Biochemist: The target is a bacterial short subunit dehydrogenase, possibly just one domain of it. Where does the antibody Fv sit?

Structural biologist: Across helices, strand edges and loops, including the N-terminus. The structures and all effects on binding are presumably sensible estimates from structure prediction, not measurements.

Biochemist: The target sequence is MPTIAIVGAGPRLGLSIAKVFGRNGFSVALVARTQDKLDRLAVELGESGIDAAGFAADIMDRPPLIAAFTGIKERFGTIDVLEFSPAPHNPVPGITMTGPPPPPPSAPGC

The starting Fv is VH: QVQLVQSGAEVKKPGASVKVSCKASGYGVERLSIHWVRQAPGQGLEWMGRIGLNDGETKYAPRLQDRVTMTRDTSTSTVYMELSSLRSEDTAVYYCASEKSIRYYWGQGTTVTVSS VL: DVVMTQSPLSLPVTLGQPASISCKSSQSLPPWLAYLLLNWFQQRPGQSPRRLIYQASRRDPGVPDRFSGSGSGTDFTLKISRVEAEDVGVYYCLQLLNGLRLFGQGTRLEIK

Co-folded model of the target and the binder:
């Protein structure tokens, strides 16, 4: 069973990505700071027939984030796709920020 | 909701094999990992292994890996657990179980009796 | 080999009083990892098991709030704030580890 991990999952974009992959046979792991929000998303995805679970972690805190990925592998077996939030946005003074931030690096090997 | 329904009770002699089925029904069951757990009379739960319904990938408990085989039929969403070279110690209730999202589902159990 | 050890193995409790069940892993895992991988199950007499708690402290839907879970690292606890007659049964912890599922040996809860 392929698995997507969605880091920075929210109720709008993260849920939409989760539904697209879930309908295409992926299990869905949701990673974000707030477990209550993750549980609500997992329930909604489950009502659509998608196997989903939340793994609370702050992306700025490496040890809990690494544990979240290990937990995903224990729950689902693999991580085949990693969807990561865009890199932090640091605007240049005096310039209007209208472009997207640079894409994050490729997912590391787990 | 997911429902897991198991085959009926079995009586076997030592040295025989037994094959227990578990049929999954509900939304998205084809993606589930189905676990087998047994419970000897008066004893605790023992995890035997798991099989993915979609991919057929298996993981077995080390103590049983030489005797247990799990298979699946995707067209019926059914998994099978076969235990060979049966001993009296294999007398137990055999459960299938699966986690989907934040819920956990169990079959009704299948009693297997191994007696001379 | 990793073993999950429960204590006590037999727990007689007076109705309405609290109960506490311990589960200890023989392998030290980082607290945040072990927390994500620890579950609790209840098996009432004559019934299939039922999960109560996942990720050490989160109740499954429909589980009464008198059940709570806590712990990290190697030591986990299931508490029942006020025992009711329907709570009679055997309680199991389960830890996910390296693709395996490791049950504790069970704690039998009985009414005195």

H: and L: mark heavy and light chain residues, numbered sequentially along each chain; unprefixed residues are the target's. What does the first trial, H:I102T/L:L37S, do?

Structural biologist: H:Ile102 in CDR-H3 rests against Val43, and L:Leu37 in CDR-L1 against Glu74. The pair is predicted to be very harmful, leaving no reliable pose. Smaller, polar side chains probably sacrifice nonpolar packing, though either could be responsible.

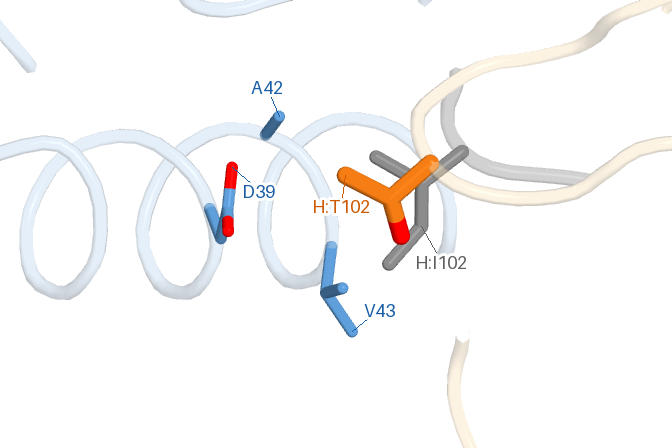
H:I102T near Asp39, Ala42 and Val43, with the old side chain gray, the new one orange and target residues blue. The close-ups each come from a single predicted structure, whose polar contacts are dashed; the discussion ignores those that don't recur across predictions.

Biochemist: And H:E99D/L:L97F?

Structural biologist: H:Glu99 forms a salt bridge with Arg75, while L:Leu97 grazes Glu74. The modelled interaction gets far weaker, with no dependable placement. Aspartate may be too short for the bridge, or phenylalanine too bulky.

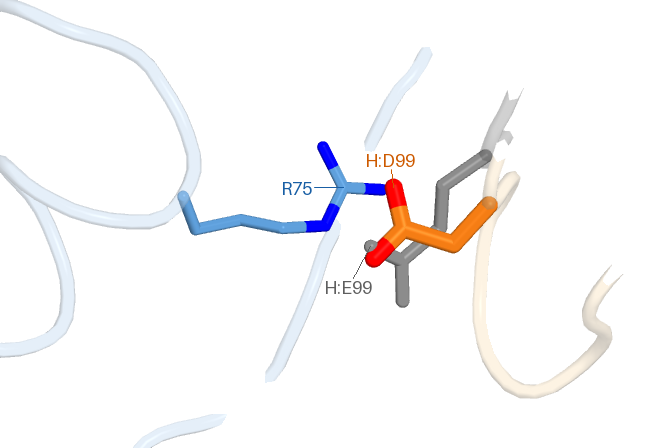
H:E99D beside Arg75.

Biochemist: What about H:Y27L/H:E99Q?

Structural biologist: H:Tyr27 in CDR-H1 lies on Gly49, and H:Glu99 pairs with Arg75. This too is predicted to be very harmful, and the pose is uncertain. Glutamine keeps the length without the charge, so the bridge may need both, but losing the ring could also matter.

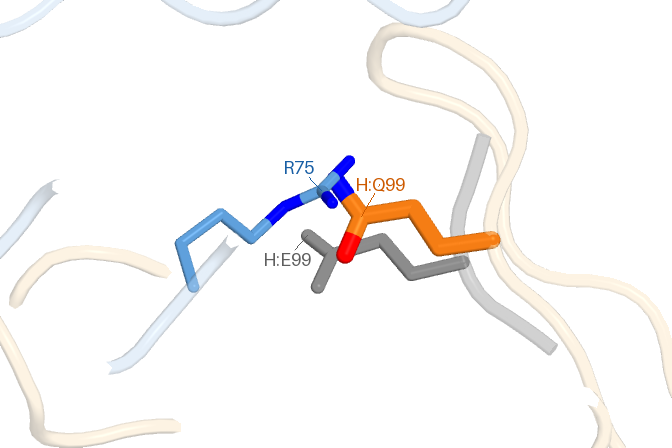
H:E99Q near Arg75, with the variant laid onto the earlier design's pose.

Biochemist: How does H:G28R/L:N98Q fare?

Structural biologist: H:Gly28 skims Gly49, and the L:Asn98 backbone hydrogen-bonds to Glu74. The modelled interaction weakens. The arginine reaches Gly49 and bonds to the Ser48 backbone, and the glutamine keeps the Glu74 bond, but L:Leu96 loses its packing there. Added contacts need not mean a better fit.

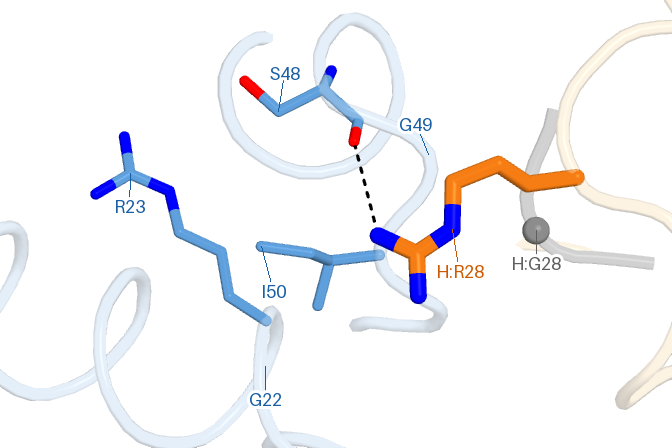
H:G28R near Ser48, Gly49 and Ile50.

Biochemist: And H:G28D alone?

Structural biologist: It replaces the same glycine at the edge of Gly49, and is predicted to be harmful. Aspartate hardly touches the target either, so contacts don't explain it. Perhaps the loop prefers glycine's flexibility.

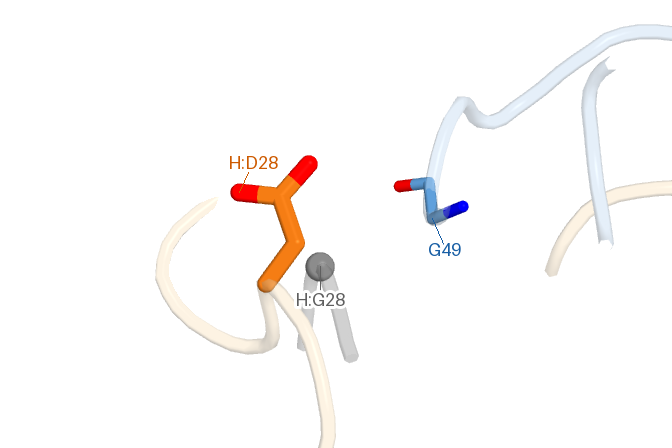
H:G28D beside Gly49.

Biochemist: What happens with H:N54V/L:R101K?

Structural biologist: H:Asn54 in CDR-H2 contacts Met1, and L:Arg101 in CDR-L3 bonds to the Glu74 backbone. The modelled interaction gets weaker. Valine still meets Met1, but the shorter lysine finds no stable partner, a plausible cause. The starting design remains the current lead.

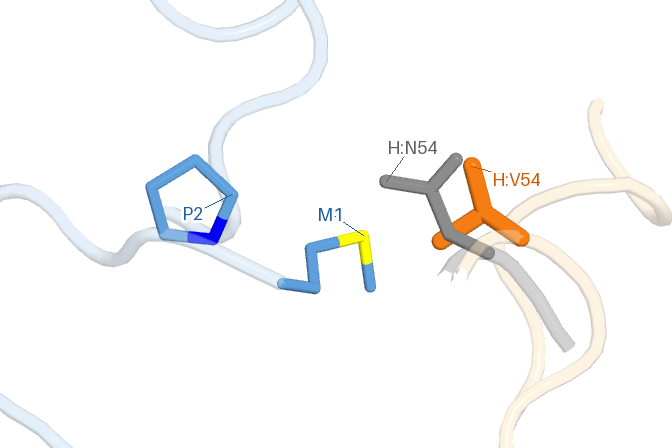
H:N54V near Met1 and Pro2.

Biochemist: How about H:N54R/L:L36Y?

Structural biologist: H:Asn54 sits on Met1, while L:Leu36 in CDR-L1 only brushes Ala67 and Ala68. The pair is predicted to be helpful and becomes the current lead. Arginine retains Met1; tyrosine lies against Phe55 and both alanines and bonds to the Ala56 backbone. Its ring probably fills an underused nonpolar patch, though neither mutation is isolated.

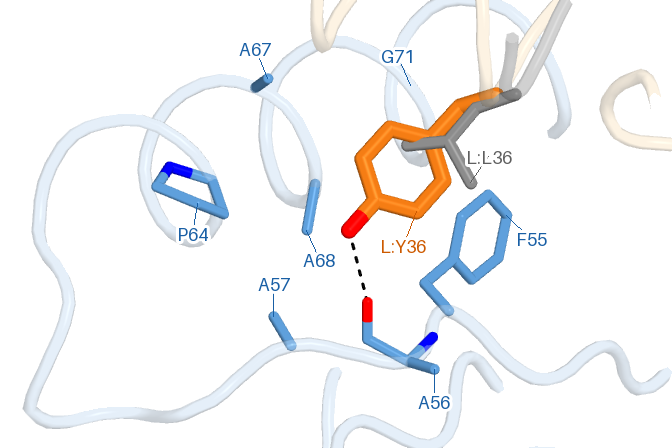
L:L36Y near Phe55, Ala56, Ala67 and Ala68.

Biochemist: What does H:R31G/H:S101D do to that lead?

Structural biologist: H:Arg31 touches Met1 and bonds to the Gly22 backbone. H:Ser101 bonds to the backbones of Ala42, Ile50 and Ala52, and through its own backbone to Asp51 and Arg75. The modelled interaction weakens. Glycine scarcely reaches Met1, while aspartate loses most of those bonds and likely repels nearby Asp51.

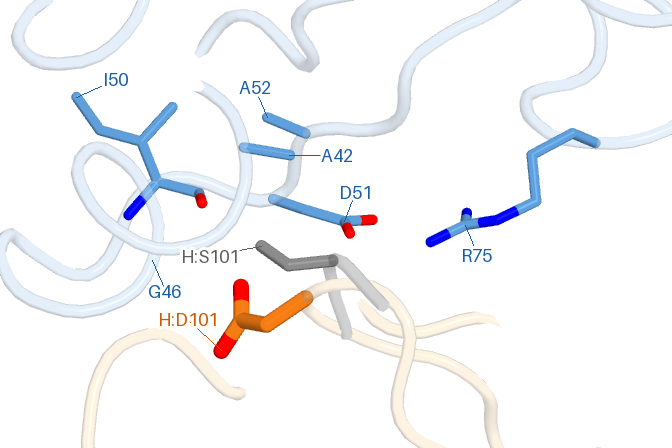
H:S101D near Ala42, Ile50, Asp51 and Ala52.

Biochemist: And L:R58K/L:G99D?

Structural biologist: L:Arg58 in CDR-L2 contacts Gln35 and forms salt bridges with Asp36 and Asp39; the L:Gly99 backbone bonds to Glu74. The change is predicted to be severely harmful, with no trustworthy pose. Lysine may span two carboxylates poorly, or the new aspartate may repel Glu74.

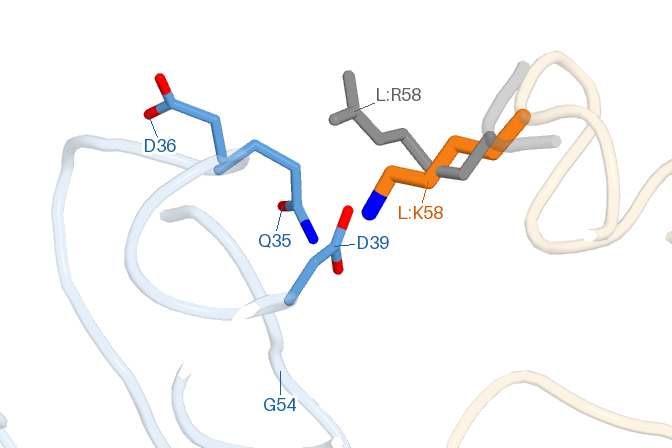
L:R58K near Gln35, Asp36 and Asp39.

Biochemist: What about L:Y36H?

Structural biologist: The tyrosine covers Phe55, Ala67 and Ala68 and bonds to the Ala56 backbone. The swap is predicted to be harmless, with little change either way. Histidine keeps the packing without that bond, suggesting the ring matters more than the hydroxyl. Tyrosine stays.

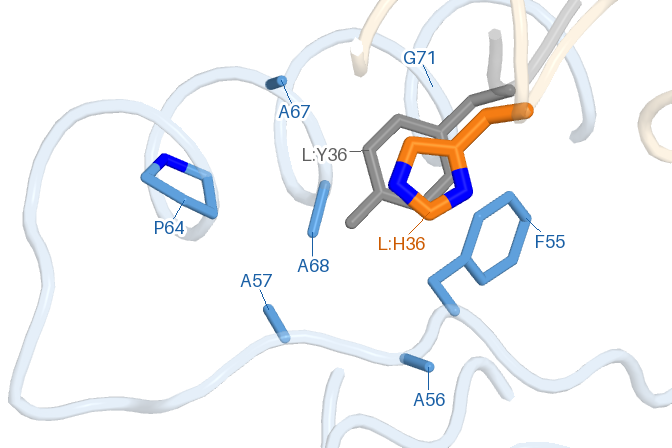
L:Y36H near Phe55, Ala56, Ala67 and Ala68.

Biochemist: And L:R58E?

Structural biologist: That replaces the arginine bridging Asp36 and Asp39. The modelled interaction becomes much weaker. Glutamate still touches Gln35, but both bridges vanish and its charge sits near Asp39. This acidic patch apparently wants a positive partner.

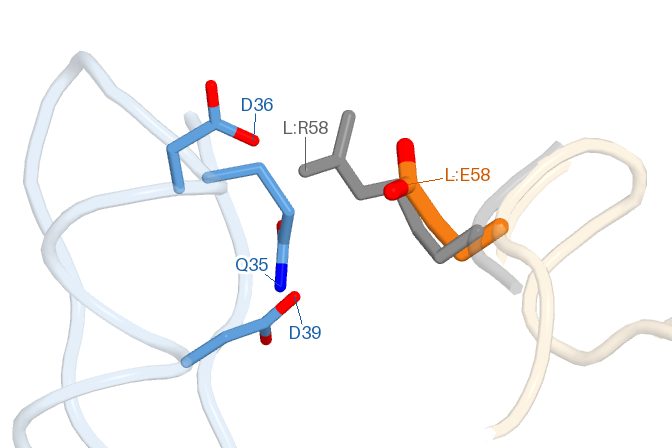
L:R58E near Gln35, Asp36 and Asp39.

Biochemist: How does H:R31N/L:L96P turn out?

Structural biologist: H:Arg31 contacts Met1 and the Gly22 backbone, and L:Leu96 leans on Glu74. The modelled interaction gets stronger, making this the current lead. Asparagine keeps only Met1, proline nearly leaves Glu74, and L:Arg101 loses its bond there, while L:Trp32 gains packing on Ala67 and L:Tyr54 on Asp39. The mutated residues' contacts don't explain the gain; proline might steady CDR-L3.

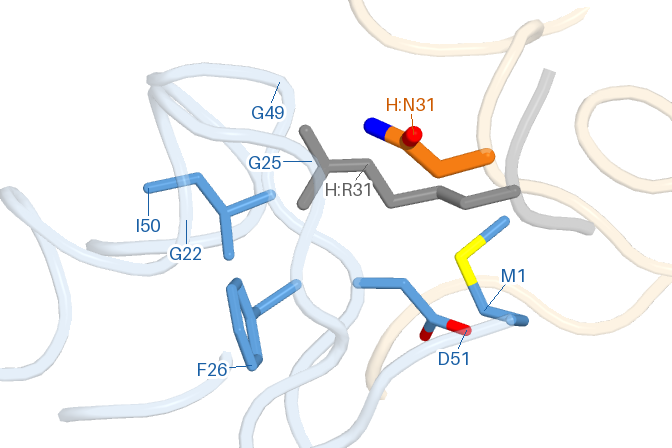
H:R31N near Met1, Gly22 and Gly25.

Biochemist: What of H:S101N/L:P31I?

Structural biologist: H:Ser101 holds its hydrogen-bond network around Asp51, and L:Pro31 just reaches Ala67. Together they are predicted to be harmful. Both replacements keep those contacts, but neighbouring H:Lys100 loses its Gly46 bond and Gly49 packing. Asparagine may nudge CDR-H3, or losing proline may loosen CDR-L1.

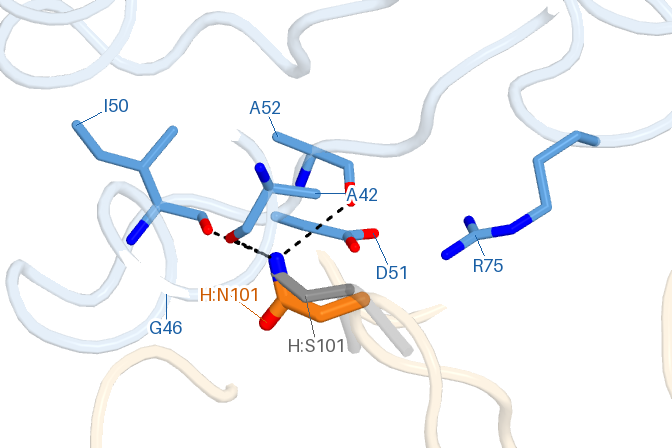
H:S101N near Ala42, Ile50, Asp51 and Ala52.

Biochemist: And H:K100S/H:I102M?

Structural biologist: H:Lys100 lies along Gly46, Gly49 and Asp51, bonding to the Gly46 backbone; H:Ile102 meets Val43. The modelled interaction gets weaker. Methionine extends to Asp39 and Ala42, but serine makes only glancing contacts, probably leaving the glycines uncovered.

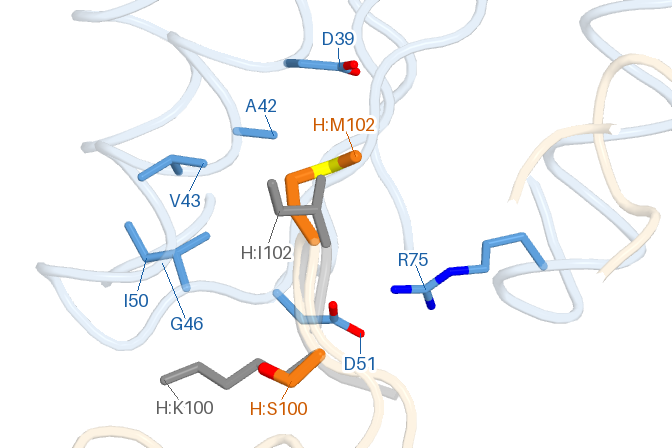
H:K100S/H:I102M near Asp39, Val43, Gly46 and Asp51.

Biochemist: What does H:K100F do?

Structural biologist: It removes the same lysine from Gly46, Gly49 and Asp51, and is predicted to be helpful, giving a new current lead. Phenylalanine covers all three plus Ile50, although the Gly46 bond goes, as do those from H:Ser101 to Ile50 and Ala52. Glycines expose flat backbone, which likely suits a ring.

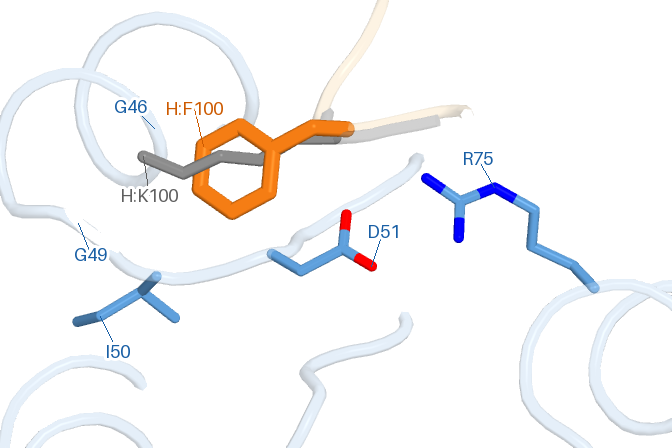
H:K100F near Gly46, Gly49, Ile50 and Asp51.

Biochemist: How about L:Y36W/L:N98D?

Structural biologist: L:Tyr36 now bonds to the Ala56 and Pro64 backbones as well as packing, and L:Asn98 bonds to Glu74. The modelled interaction weakens. Tryptophan keeps the packing without the bonds, and aspartate keeps its bond but brings like charge near Glu74. Since histidine did without the hydroxyl, repulsion or bulk seems the likelier cause.

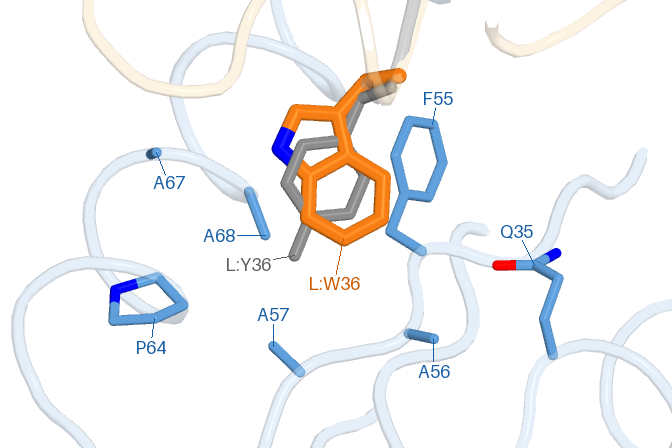
L:Y36W near Phe55, Ala56, Pro64 and Ala67.

Biochemist: And H:N31L/H:F100W?

Structural biologist: H:Asn31 touches Met1, and H:Phe100 spans Gly46 and Gly49 through Asp51. The pair is predicted to be harmful. Leucine adds Gly25, but tryptophan loses Gly46. The larger ring may fit less well, though leucine could share the blame.

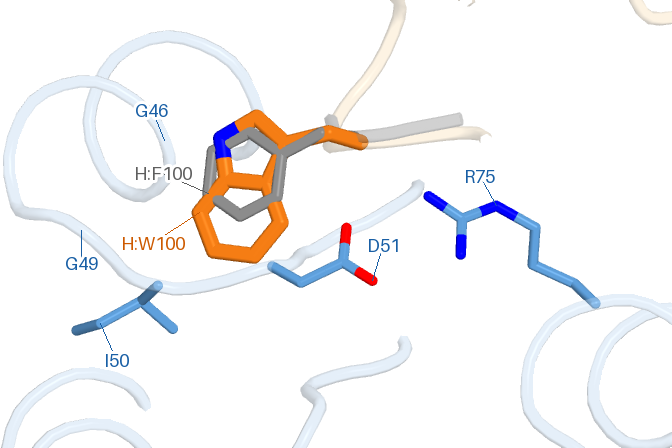
H:F100W near Gly46, Gly49, Ile50 and Asp51.

Biochemist: What about H:Y27F?

Structural biologist: H:Tyr27 now lies over Glu47, Ser48 and Gly49. The mutation is predicted to be harmless, leaving things about level. Phenylalanine keeps Ser48 and Gly49, so the hydroxyl seems dispensable. The current lead stands.

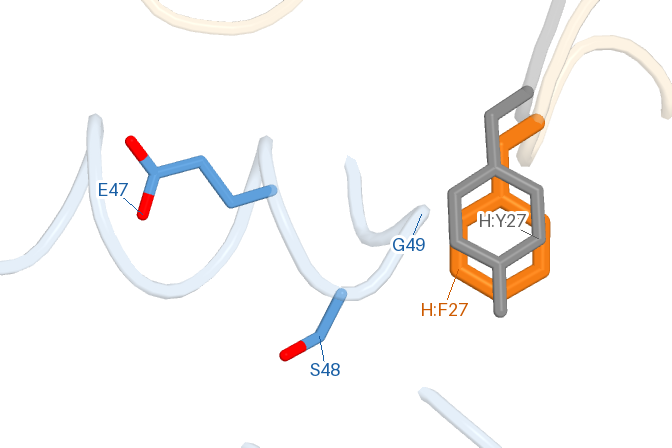
H:Y27F near Glu47, Ser48 and Gly49.

Biochemist: Which design is best overall?

Structural biologist: The one carrying H:R31N/H:N54R/H:K100F/L:L36Y/L:L96P. Its modelled interaction is far stronger than the starting design's, with a confidently predicted interface. Its sequence is VH: QVQLVQSGAEVKKPGASVKVSCKASGYGVENLSIHWVRQAPGQGLEWMGRIGLRDGETKYAPRLQDRVTMTRDTSTSTVYMELSSLRSEDTAVYYCASEFSIRYYWGQGTTVTVSS VL: DVVMTQSPLSLPVTLGQPASISCKSSQSLPPWLAYYLLNWFQQRPGQSPRRLIYQASRRDPGVPDRFSGSGSGTDFTLKISRVEAEDVGVYYCLQPLNGLRLFGQGTRLEIK

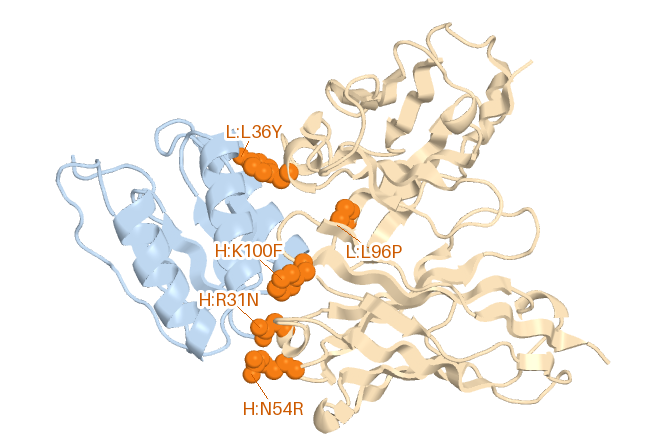
The final complex, with the target pale blue, the binder pale orange and side chains that differ from the start as orange spheres.

Biochemist: So what does this target want from a binder?

Structural biologist: The predictions favor rings on two patches: phenylalanine at H:100 over Gly46 and Gly49, and tyrosine or histidine at L:36 against Phe55, Ala67 and Ala68. Either tyrosine or phenylalanine serves at H:27. They also favor complementary charge, with L:Arg58 facing Asp36 and Asp39 and, judging from paired mutations, H:Glu99 facing Arg75.

Paired trials likewise support keeping small, polar H:Ser101 against the target backbone, nonpolar H:Ile102 and L:Leu37 for packing, and L:Asn98, L:Gly99 and L:Arg101 around Glu74. The predictions argue against replacing H:Gly28 with a charged residue, putting acids near Asp39, Asp51 or Glu74 and, more tentatively, enlarging the rings at H:100 or L:36 to tryptophan.